# Side-chain changes in an antibody Fv against a Hyphomicrobiales nodulation protein

The starting design is an antibody Fv modelled against a largely helical face of a nodulation protein from Hyphomicrobiales. All structures and binding outcomes here are computed, not measured.

Target: MDRGILAAIRLLPNHKKSIQELILRNGDFRTLCTDLVEAEAALERWENSKSPNKEAHCAEYRLIIIGLEAEIRQTFHDK

Starting design: VH: QITLKESGPTLVKPTQTLTLTCTFSGFSISNDDYYASWIRQPPGKALEWLASILFGNTEINNPSLKSRLTVTKDTSKNQVVLTMTNMDPVDTATYYCARGSADPERENTFDVWGQGTLVTVSS VL: DIQMTQSPSSLSTSVGDRVTITCRASQGISNDLAWYQQKPGKAPKLLIYAASNLESGVASRFSGSGSGTDFTFTISSLQPEDVATYFCQQYLSYSSTFGQGTKLEIK

Here is the predicted structure of the unmutated complex.
Amino acid sequence: MDRGILAAIRLLPNHKKSIQELILRNGDFRTLCTDLVEAEAALERWENSKSPNKEAHCAEYRLIIIGLEAEIRQTFHDK
Amino acid sequence: QITLKESGPTLVKPTQTLTLTCTFSGFSISNDDYYASWIRQPPGKALEWLASILFGNTEINNPSLKSRLTVTKDTSKNQVVLTMTNMDPVDTATYYCARGSADPERENTFDVWGQGTLVTVSS
Amino acid sequence: DIQMTQSPSSLSTSVGDRVTITCRASQGISNDLAWYQQKPGKAPKLLIYAASNLESGVASRFSGSGSGTDFTFTISSLQPEDVATYFCQQYLSYSSTFGQGTKLEIK
Repeated sequence: MDRGILAAIRLLPNHKKSIQELILRNGDFRTLCTDLVEAEAALERWENSKSPNKEAHCAEYRLIIIGLEAEIRQTFHDK
Repeated sequence: QITLKESGPTLVKPTQTLTLTCTFSGFSISNDDYYASWIRQPPGKALEWLASILFGNTEINNPSLKSRLTVTKDTSKNQVVLTMTNMDPVDTATYYCARGSADPERENTFDVWGQGTLVTVSS
Repeated sequence: DIQMTQSPSSLSTSVGDRVTITCRASQGISNDLAWYQQKPGKAPKLLIYAASNLESGVASRFSGSGSGTDFTFTISSLQPEDVATYFCQQYLSYSSTFGQGTKLEIK
């Protein structure tokens, strides 16, 4: 419930009210926020991995996170 | 028992848009320990990864095809949908959907595949 | 793209023989290498991941080894049901690439 809201507020603290309103009304924005949470969780799992390939996988998830963050920020540029 | 089934047209004309649906049975595509992917195999050639869809709607596409591909999930129908625009005869292939694991030891391997559907692009 | 070169392209041998297939990556992939079996008219089946780990339910006559750029797949004693095409996959990232396959037949 609040994981996506908290992640978006952490990213855009000056848009707290707008984030809370938009998540309730816009399923696509809600999905962006929850996907950011899931990508961050995946990065943490890889960071804690003992796999010799973890740096390549971490780098991939960091790029995914950057993309999701950019989409969330862009939502507020268009408003 | 987990099964994946591809459905959609088997014949497409050049320039048309291909839409393929992968239906999962015995497994929920909402499960974040796995993701869905589309892979194709042109006749007599190697398999080619097309795209993956992670989480709710995060897609990763083959850079060489990026502008032509869209992958979406419909969790209420337990389906994953591939859309590929501007089809050309070189896109003739068997198209597979597959389940990818998020397990760090095997992430990006495909442990369950559909049977595949041959799509022919011809005038 | 990381290119996967697989050899031989085809192989014909006898039941009971040891079969060896190789894959070479164009750059280092550590142990992110999988092997698949594809029987005629069927989808691929994952046999081996992380270069050497058998997938659950896969027969112990199948094995894999290697790291970095050079990888080997072995069938210790060929059985009739092993007639198939075998592919390697590098999976360092989502942008996976596959070997072109080795078609295995019985004499």

Numbering is sequential along each chain. Antibody residues are marked heavy or light; all others belong to the target.

Heavy CDR-H2 surrounds Asp35 with hydrogen bonds, while CDR-H3 lies against Trp46 and Tyr61. Light CDR-L1 and CDR-L3 cover the stretch from Asn53 to Tyr61. Each design is built from and compared with the best so far, called the reference.

## 1. Light Tyr94

Phenylalanine stands in place of light Tyr94, a CDR-L3 residue that contacts Glu60 and hydrogen-bonds to Tyr61. For predicted binding, the change is highly beneficial, and this design becomes the reference.

The backbone hydrogen bond to Glu60 persists, and the ring now rests against Tyr61. This site probably suits a nonpolar ring better than a hydroxyl, which is costly to remove from water.

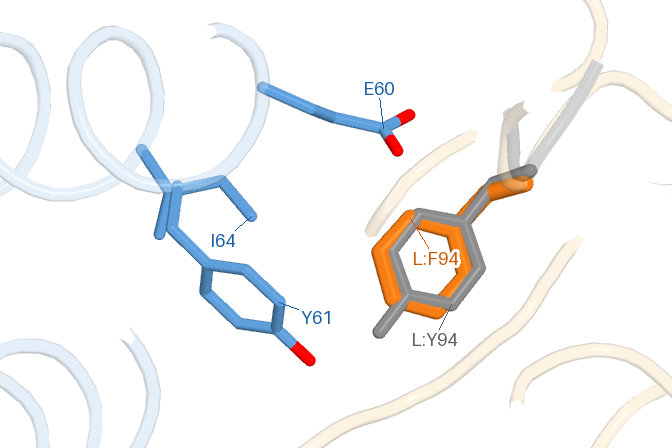
Phenylalanine (orange) in place of light Tyr94 (gray), with target Glu60, Tyr61 and Ile64 (blue). The close-ups each come from a single predicted structure, whose polar contacts are dashed; the text goes by what most predictions agree on, which may be fewer bonds.

## 2. Heavy Asp32 and light Ser30

Proline replaces heavy Asp32, which sits in CDR-H1 near the like-charged Glu38. Threonine replaces light Ser30, which grazes Pro52 and Asn53 from CDR-L1. The predicted verdict is an equivalent binder, so the reference stands.

Proline removes the charge conflict but hardly reaches Glu38, while threonine fits more closely against Pro52 and Asn53. These apparent gains bring no clear net benefit.

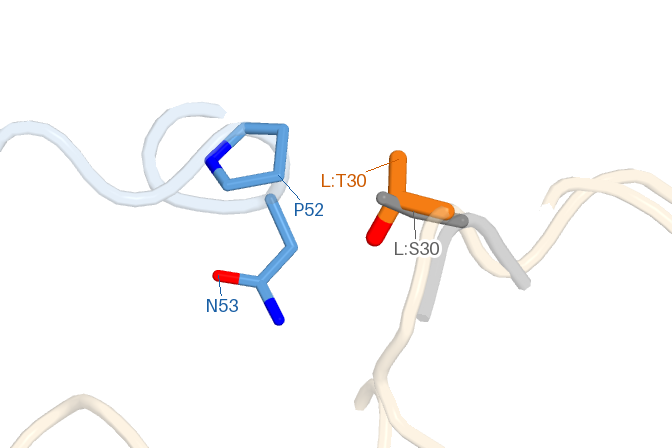
Threonine in place of light Ser30, with target Pro52 and Asn53.

## 3. Heavy Glu107 and light Leu92

This design has isoleucine in place of heavy Glu107, which hydrogen-bonds to Trp46 and Tyr61, and histidine in place of light Leu92, which touches Asn53 and Ala56 and bonds through its backbone to His57. Built into the reference, the pair greatly loosens predicted binding and is dropped.

No reliable complex emerges. A branched side chain may crowd the target's aromatic rings, or histidine may spoil leucine's nonpolar fit, but the effects cannot be separated.

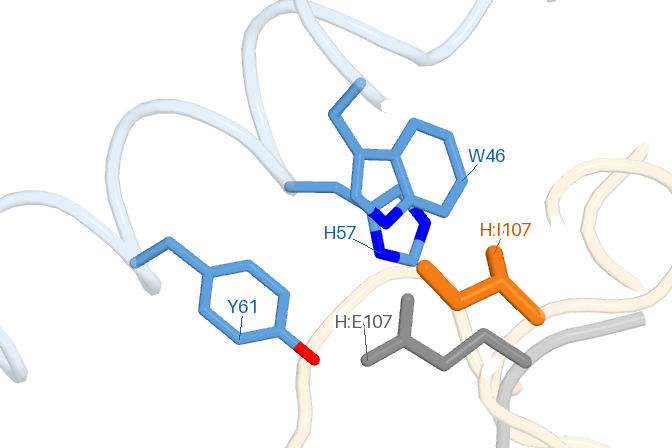
Isoleucine in place of heavy Glu107, overlaid on the reference pose with target Trp46, His57 and Tyr61.

## 4. Light Ser93

Lysine takes the place of light Ser93, which only brushes Glu60. Predicted affinity falls sharply, and the serine stays.

Lysine lies along Glu60 without forming a salt bridge, so an opposite charge nearby does not guarantee pairing. The contacts do not explain the size of the loss.

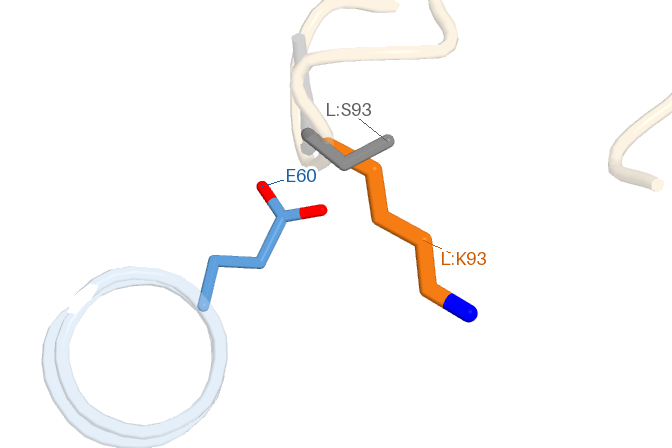
Lysine in place of light Ser93, with target Glu60.

## 5. Heavy Phe55 and light Phe94

Lysine replaces heavy Phe55, which covers Asp35, Glu38 and Ala39, and isoleucine replaces light Phe94, which meets Glu60 and Tyr61. For modelled binding, the combination is severely detrimental, and neither change is kept.

The Fv cannot be placed with confidence. Losing two broad aromatic surfaces plausibly outweighs any attraction between lysine and the acidic patch, although each change's share is unknown.

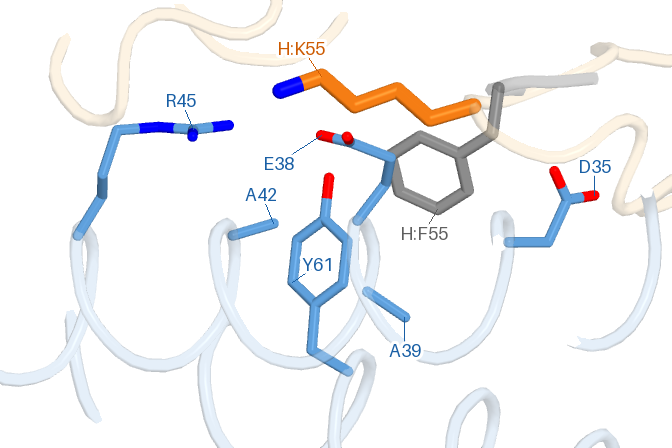
Lysine in place of heavy Phe55, overlaid on the reference pose near target Asp35, Glu38 and Ala39.

## 6. Light Phe94

The only change is leucine in place of light Phe94, beside Glu60 and Tyr61. The computed verdict is an impaired binder, so phenylalanine remains.

Leucine keeps the contacts with Glu60 but loses Tyr61. Together with design 1, this suggests that the position needs both the reach of a ring and a nonpolar tip.

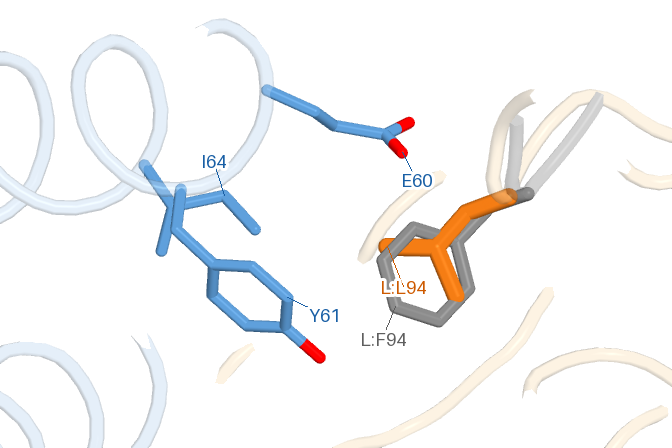
Leucine in place of light Phe94, with target Glu60, Tyr61 and Ile64.

## 7. Heavy Asp32 and heavy Glu107

Threonine replaces heavy Asp32, near Glu38, and alanine replaces heavy Glu107, the hydrogen-bond partner of Trp46 and Tyr61. Together they tighten predicted binding, giving a new reference.

Threonine touches and hydrogen-bonds to Glu38, alanine retains contact with Trp46, and heavy Pro104 now meets Arg45. Shedding two negative charges against an acid-rich face may more than repay the lost hydrogen bonds, but neither change can be credited alone.

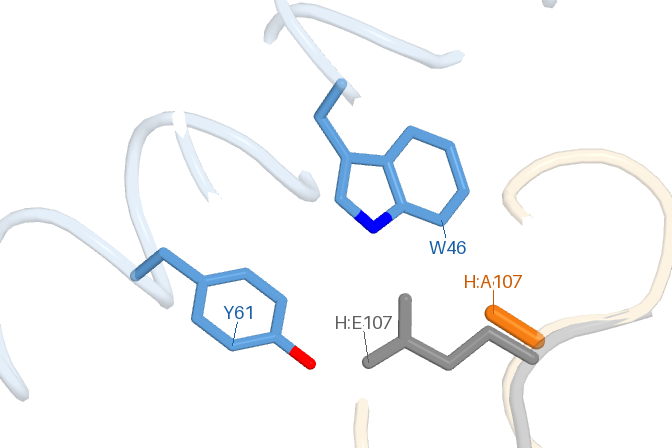
Alanine in place of heavy Glu107, with target Trp46 and Tyr61.

## 8. Heavy Ile60 and light Ser93

This design carries arginine in place of heavy Ile60, a CDR-H2 residue resting against Ile64, and asparagine in place of light Ser93, which skims His57 and Glu60. Expected affinity decreases steeply, and the reference is unchanged.

Arginine keeps the Ile64 contact and forms a salt bridge with Glu60, while asparagine stays peripheral. However, light Asp32 loses its hydrogen bond to His57, light Leu92 leaves Ala56, and light Phe94 loses its backbone bond to Glu60. The disturbance to the light chain appears to cost more than the salt bridge supplies.

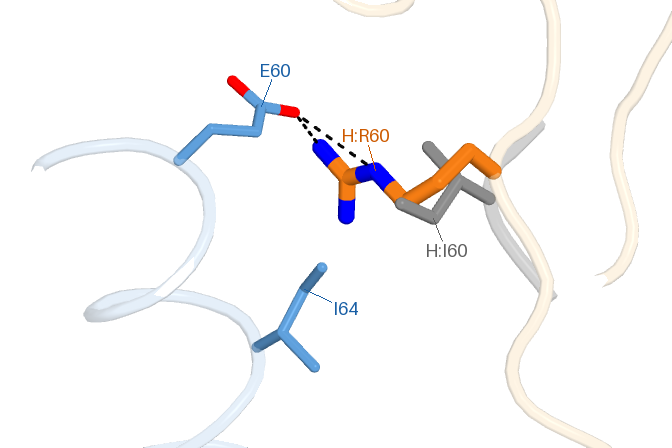
Arginine in place of heavy Ile60, with target Glu60 and Ile64.

## 9. Heavy Ala102 and light Tyr91

Leucine replaces heavy Ala102, at the fringe of Arg45 and Trp46, and threonine replaces light Tyr91, in faint contact with His57. For predicted binding, the pair is beneficial, and both changes enter the reference.

Neither new side chain makes much contact. Elsewhere, heavy Asp33 gains a salt bridge with Arg45, light Ser30 settles against Asn53, and light Ser93 hydrogen-bonds to Glu60. The benefit is probably indirect, through the seating of the loops.

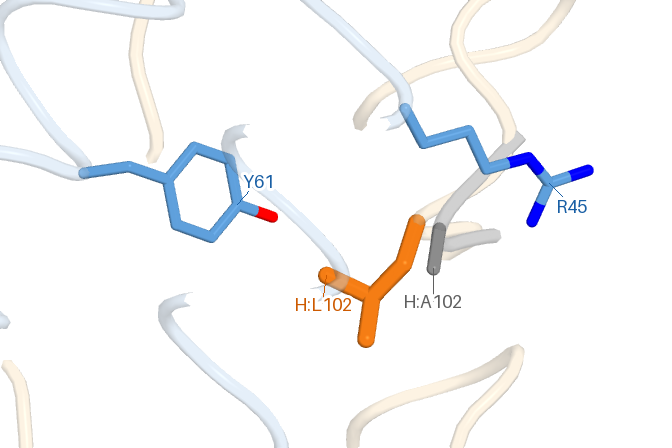
Leucine in place of heavy Ala102, with target Arg45 and Tyr61.

## 10. Light Ile29 and light Ser95

Leucine stands in place of light Ile29 and glycine in place of light Ser95; the old residues just reach Asn53 and Glu60, respectively. The prediction is a comparable binder, and neither change is adopted.

Light Leu29 makes a backbone hydrogen bond to Asn53, and light Asn31 meets Pro52, while glycine has no lasting contact. Light Leu92 loses Asn53, and light Ser93 loses its bond to Glu60, so gains and losses seem to cancel.

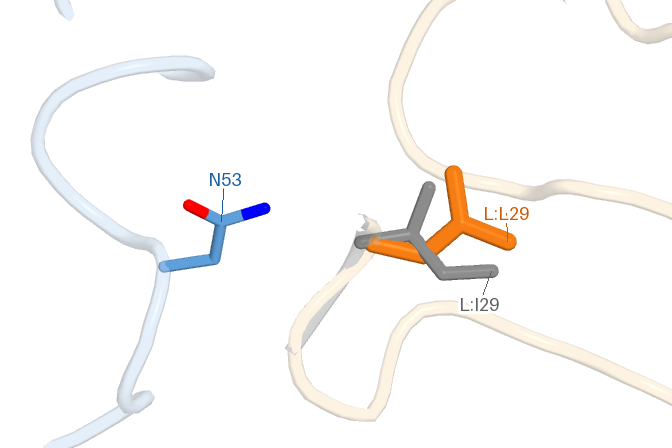
Leucine in place of light Ile29, with target Asn53.

## 11. Heavy Phe55 and heavy Gly56

Tryptophan replaces heavy Phe55, over Asp35, Glu38 and Ala39, and glutamine replaces heavy Gly56, whose backbone bonds to Asp35. The pair preserves modelled binding, leaving the reference as it is.

The original contacts survive. Tryptophan extends to Tyr61 and Ile64, and glutamine touches Thr34 and hydrogen-bonds to Thr31. The smaller residues may already supply what matters here.

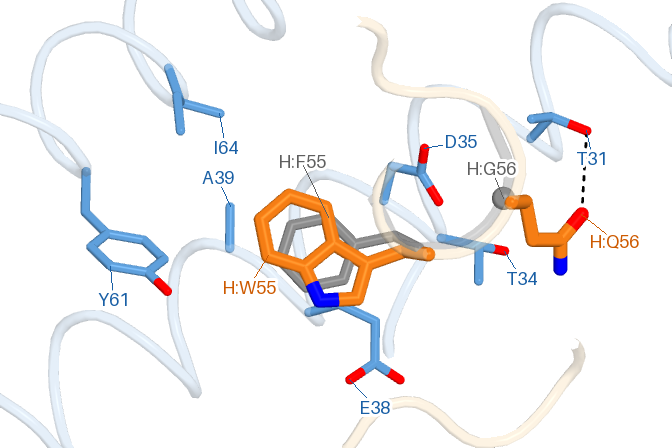
Tryptophan and glutamine in place of heavy Phe55 and Gly56, near target Thr31, Asp35, Tyr61 and Ile64.

## 12. Heavy Gly56

Tyrosine takes the place of heavy Gly56, a backbone partner of Asp35. Predicted affinity is maintained, and the reference keeps glycine.

The backbone bond holds, and the ring leans against Thr34. There appears to be room for bulk, but little reward for it.

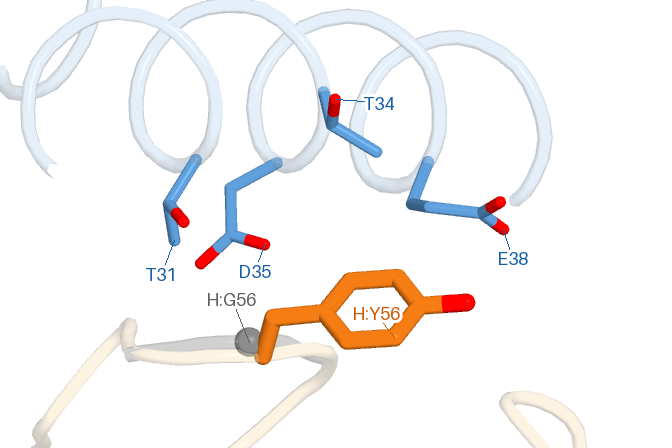
Tyrosine in place of heavy Gly56, with target Thr31, Thr34, Asp35 and Glu38.

## 13. Heavy Phe55 and heavy Gly56

Tryptophan in place of heavy Phe55 is now paired with aspartate in place of heavy Gly56, both at the Asp35 contact. For computed binding, this pairing is strongly detrimental and is set aside.

No dependable binding geometry is found. Design 11 tolerates the same tryptophan, which points to aspartate as the cause, probably through repulsion from Asp35 and Glu38.

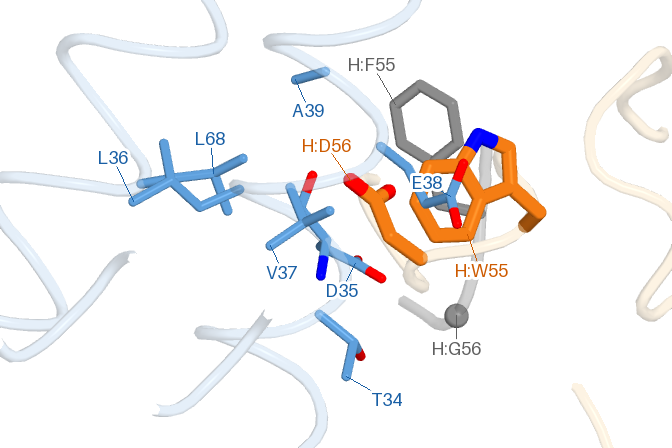
Tryptophan and aspartate in place of heavy Phe55 and Gly56, overlaid on the reference pose near target Asp35, Glu38 and Ala39.

## 14. Heavy Pro104

Tryptophan replaces heavy Pro104, which nestles against Arg45, Trp46 and Ser49 from CDR-H3. The modelled verdict is an equivalent binder, and the reference stands.

Tryptophan keeps Trp46 and Ser49 and reaches Lys50 and Ser51. It gives up Arg45, which also loses its salt bridge with heavy Asp33, perhaps offsetting the added surface.

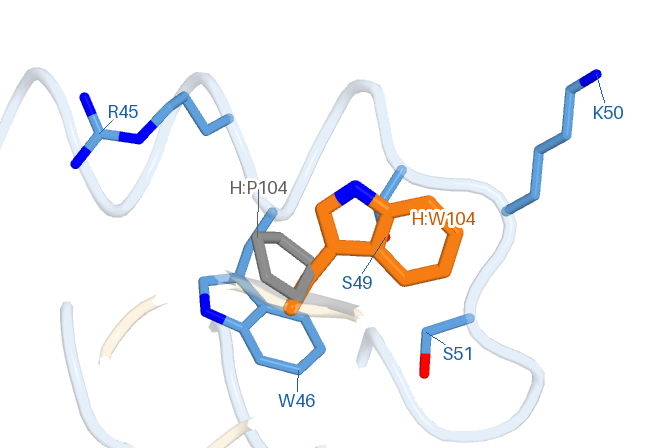
Tryptophan in place of heavy Pro104, with target Arg45, Trp46, Ser49, Lys50 and Ser51.

## 15. Heavy Pro104

Methionine stands in place of heavy Pro104, against Arg45, Trp46 and Ser49. The change leaves predicted binding about level and is not carried forward.

Methionine keeps the same neighbours, although the salt bridge between heavy Asp33 and Arg45 again disappears. The position seems to accept nonpolar side chains of quite different shapes.

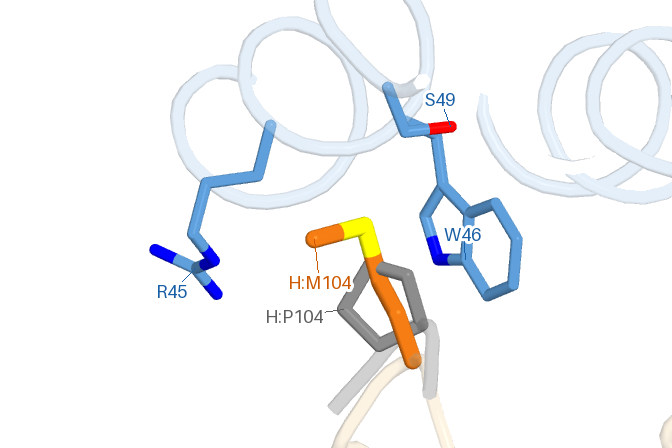
Methionine in place of heavy Pro104, with target Arg45, Trp46 and Ser49.

## What the predictions favor

Design 9 is the best overall and is predicted to bind far better than the start, with a confidently modelled interface. It carries heavy Thr32, Leu102 and Ala107, and light Thr91 and Phe94.

Final design: VH: QITLKESGPTLVKPTQTLTLTCTFSGFSISNTDYYASWIRQPPGKALEWLASILFGNTEINNPSLKSRLTVTKDTSKNQVVLTMTNMDPVDTATYYCARGSLDPERANTFDVWGQGTLVTVSS VL: DIQMTQSPSSLSTSVGDRVTITCRASQGISNDLAWYQQKPGKAPKLLIYAASNLESGVASRFSGSGSGTDFTFTISSLQPEDVATYFCQQTLSFSSTFGQGTKLEIK

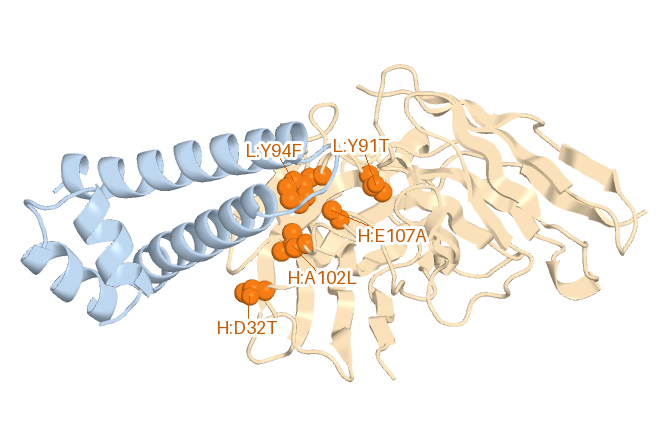
The final complex, with the target pale blue, the Fv pale orange and side chains that differ from the start as orange spheres.

On the light chain, the predictions most clearly favor phenylalanine at position 94, against Glu60, Tyr61 and Ile64, over either tyrosine or leucine. Around it, light Ser93 offers Glu60 a small polar partner, while light Asp32 and light Leu92 hold Asn53 and His57.

On the heavy chain, they favor an aromatic ring at position 55 and backbone hydrogen bonds from positions 56 to 58 to Asp35. Small neutral residues at heavy 32 and 107 are supported as a pair, as are heavy Leu102 and light Thr91. Heavy 104 accepts varied nonpolar cover for Trp46, and heavy Asp33 pairs with Arg45, though that bridge appears dispensable.

The predictions argue against aspartate at heavy 56 and lysine at light 93. Although this face is rich in acids, every design that adds lysine or arginine fares much worse, alone or with another change. The favored binder meets those acids with backbone groups, small hydroxyl side chains and well-fitted rings.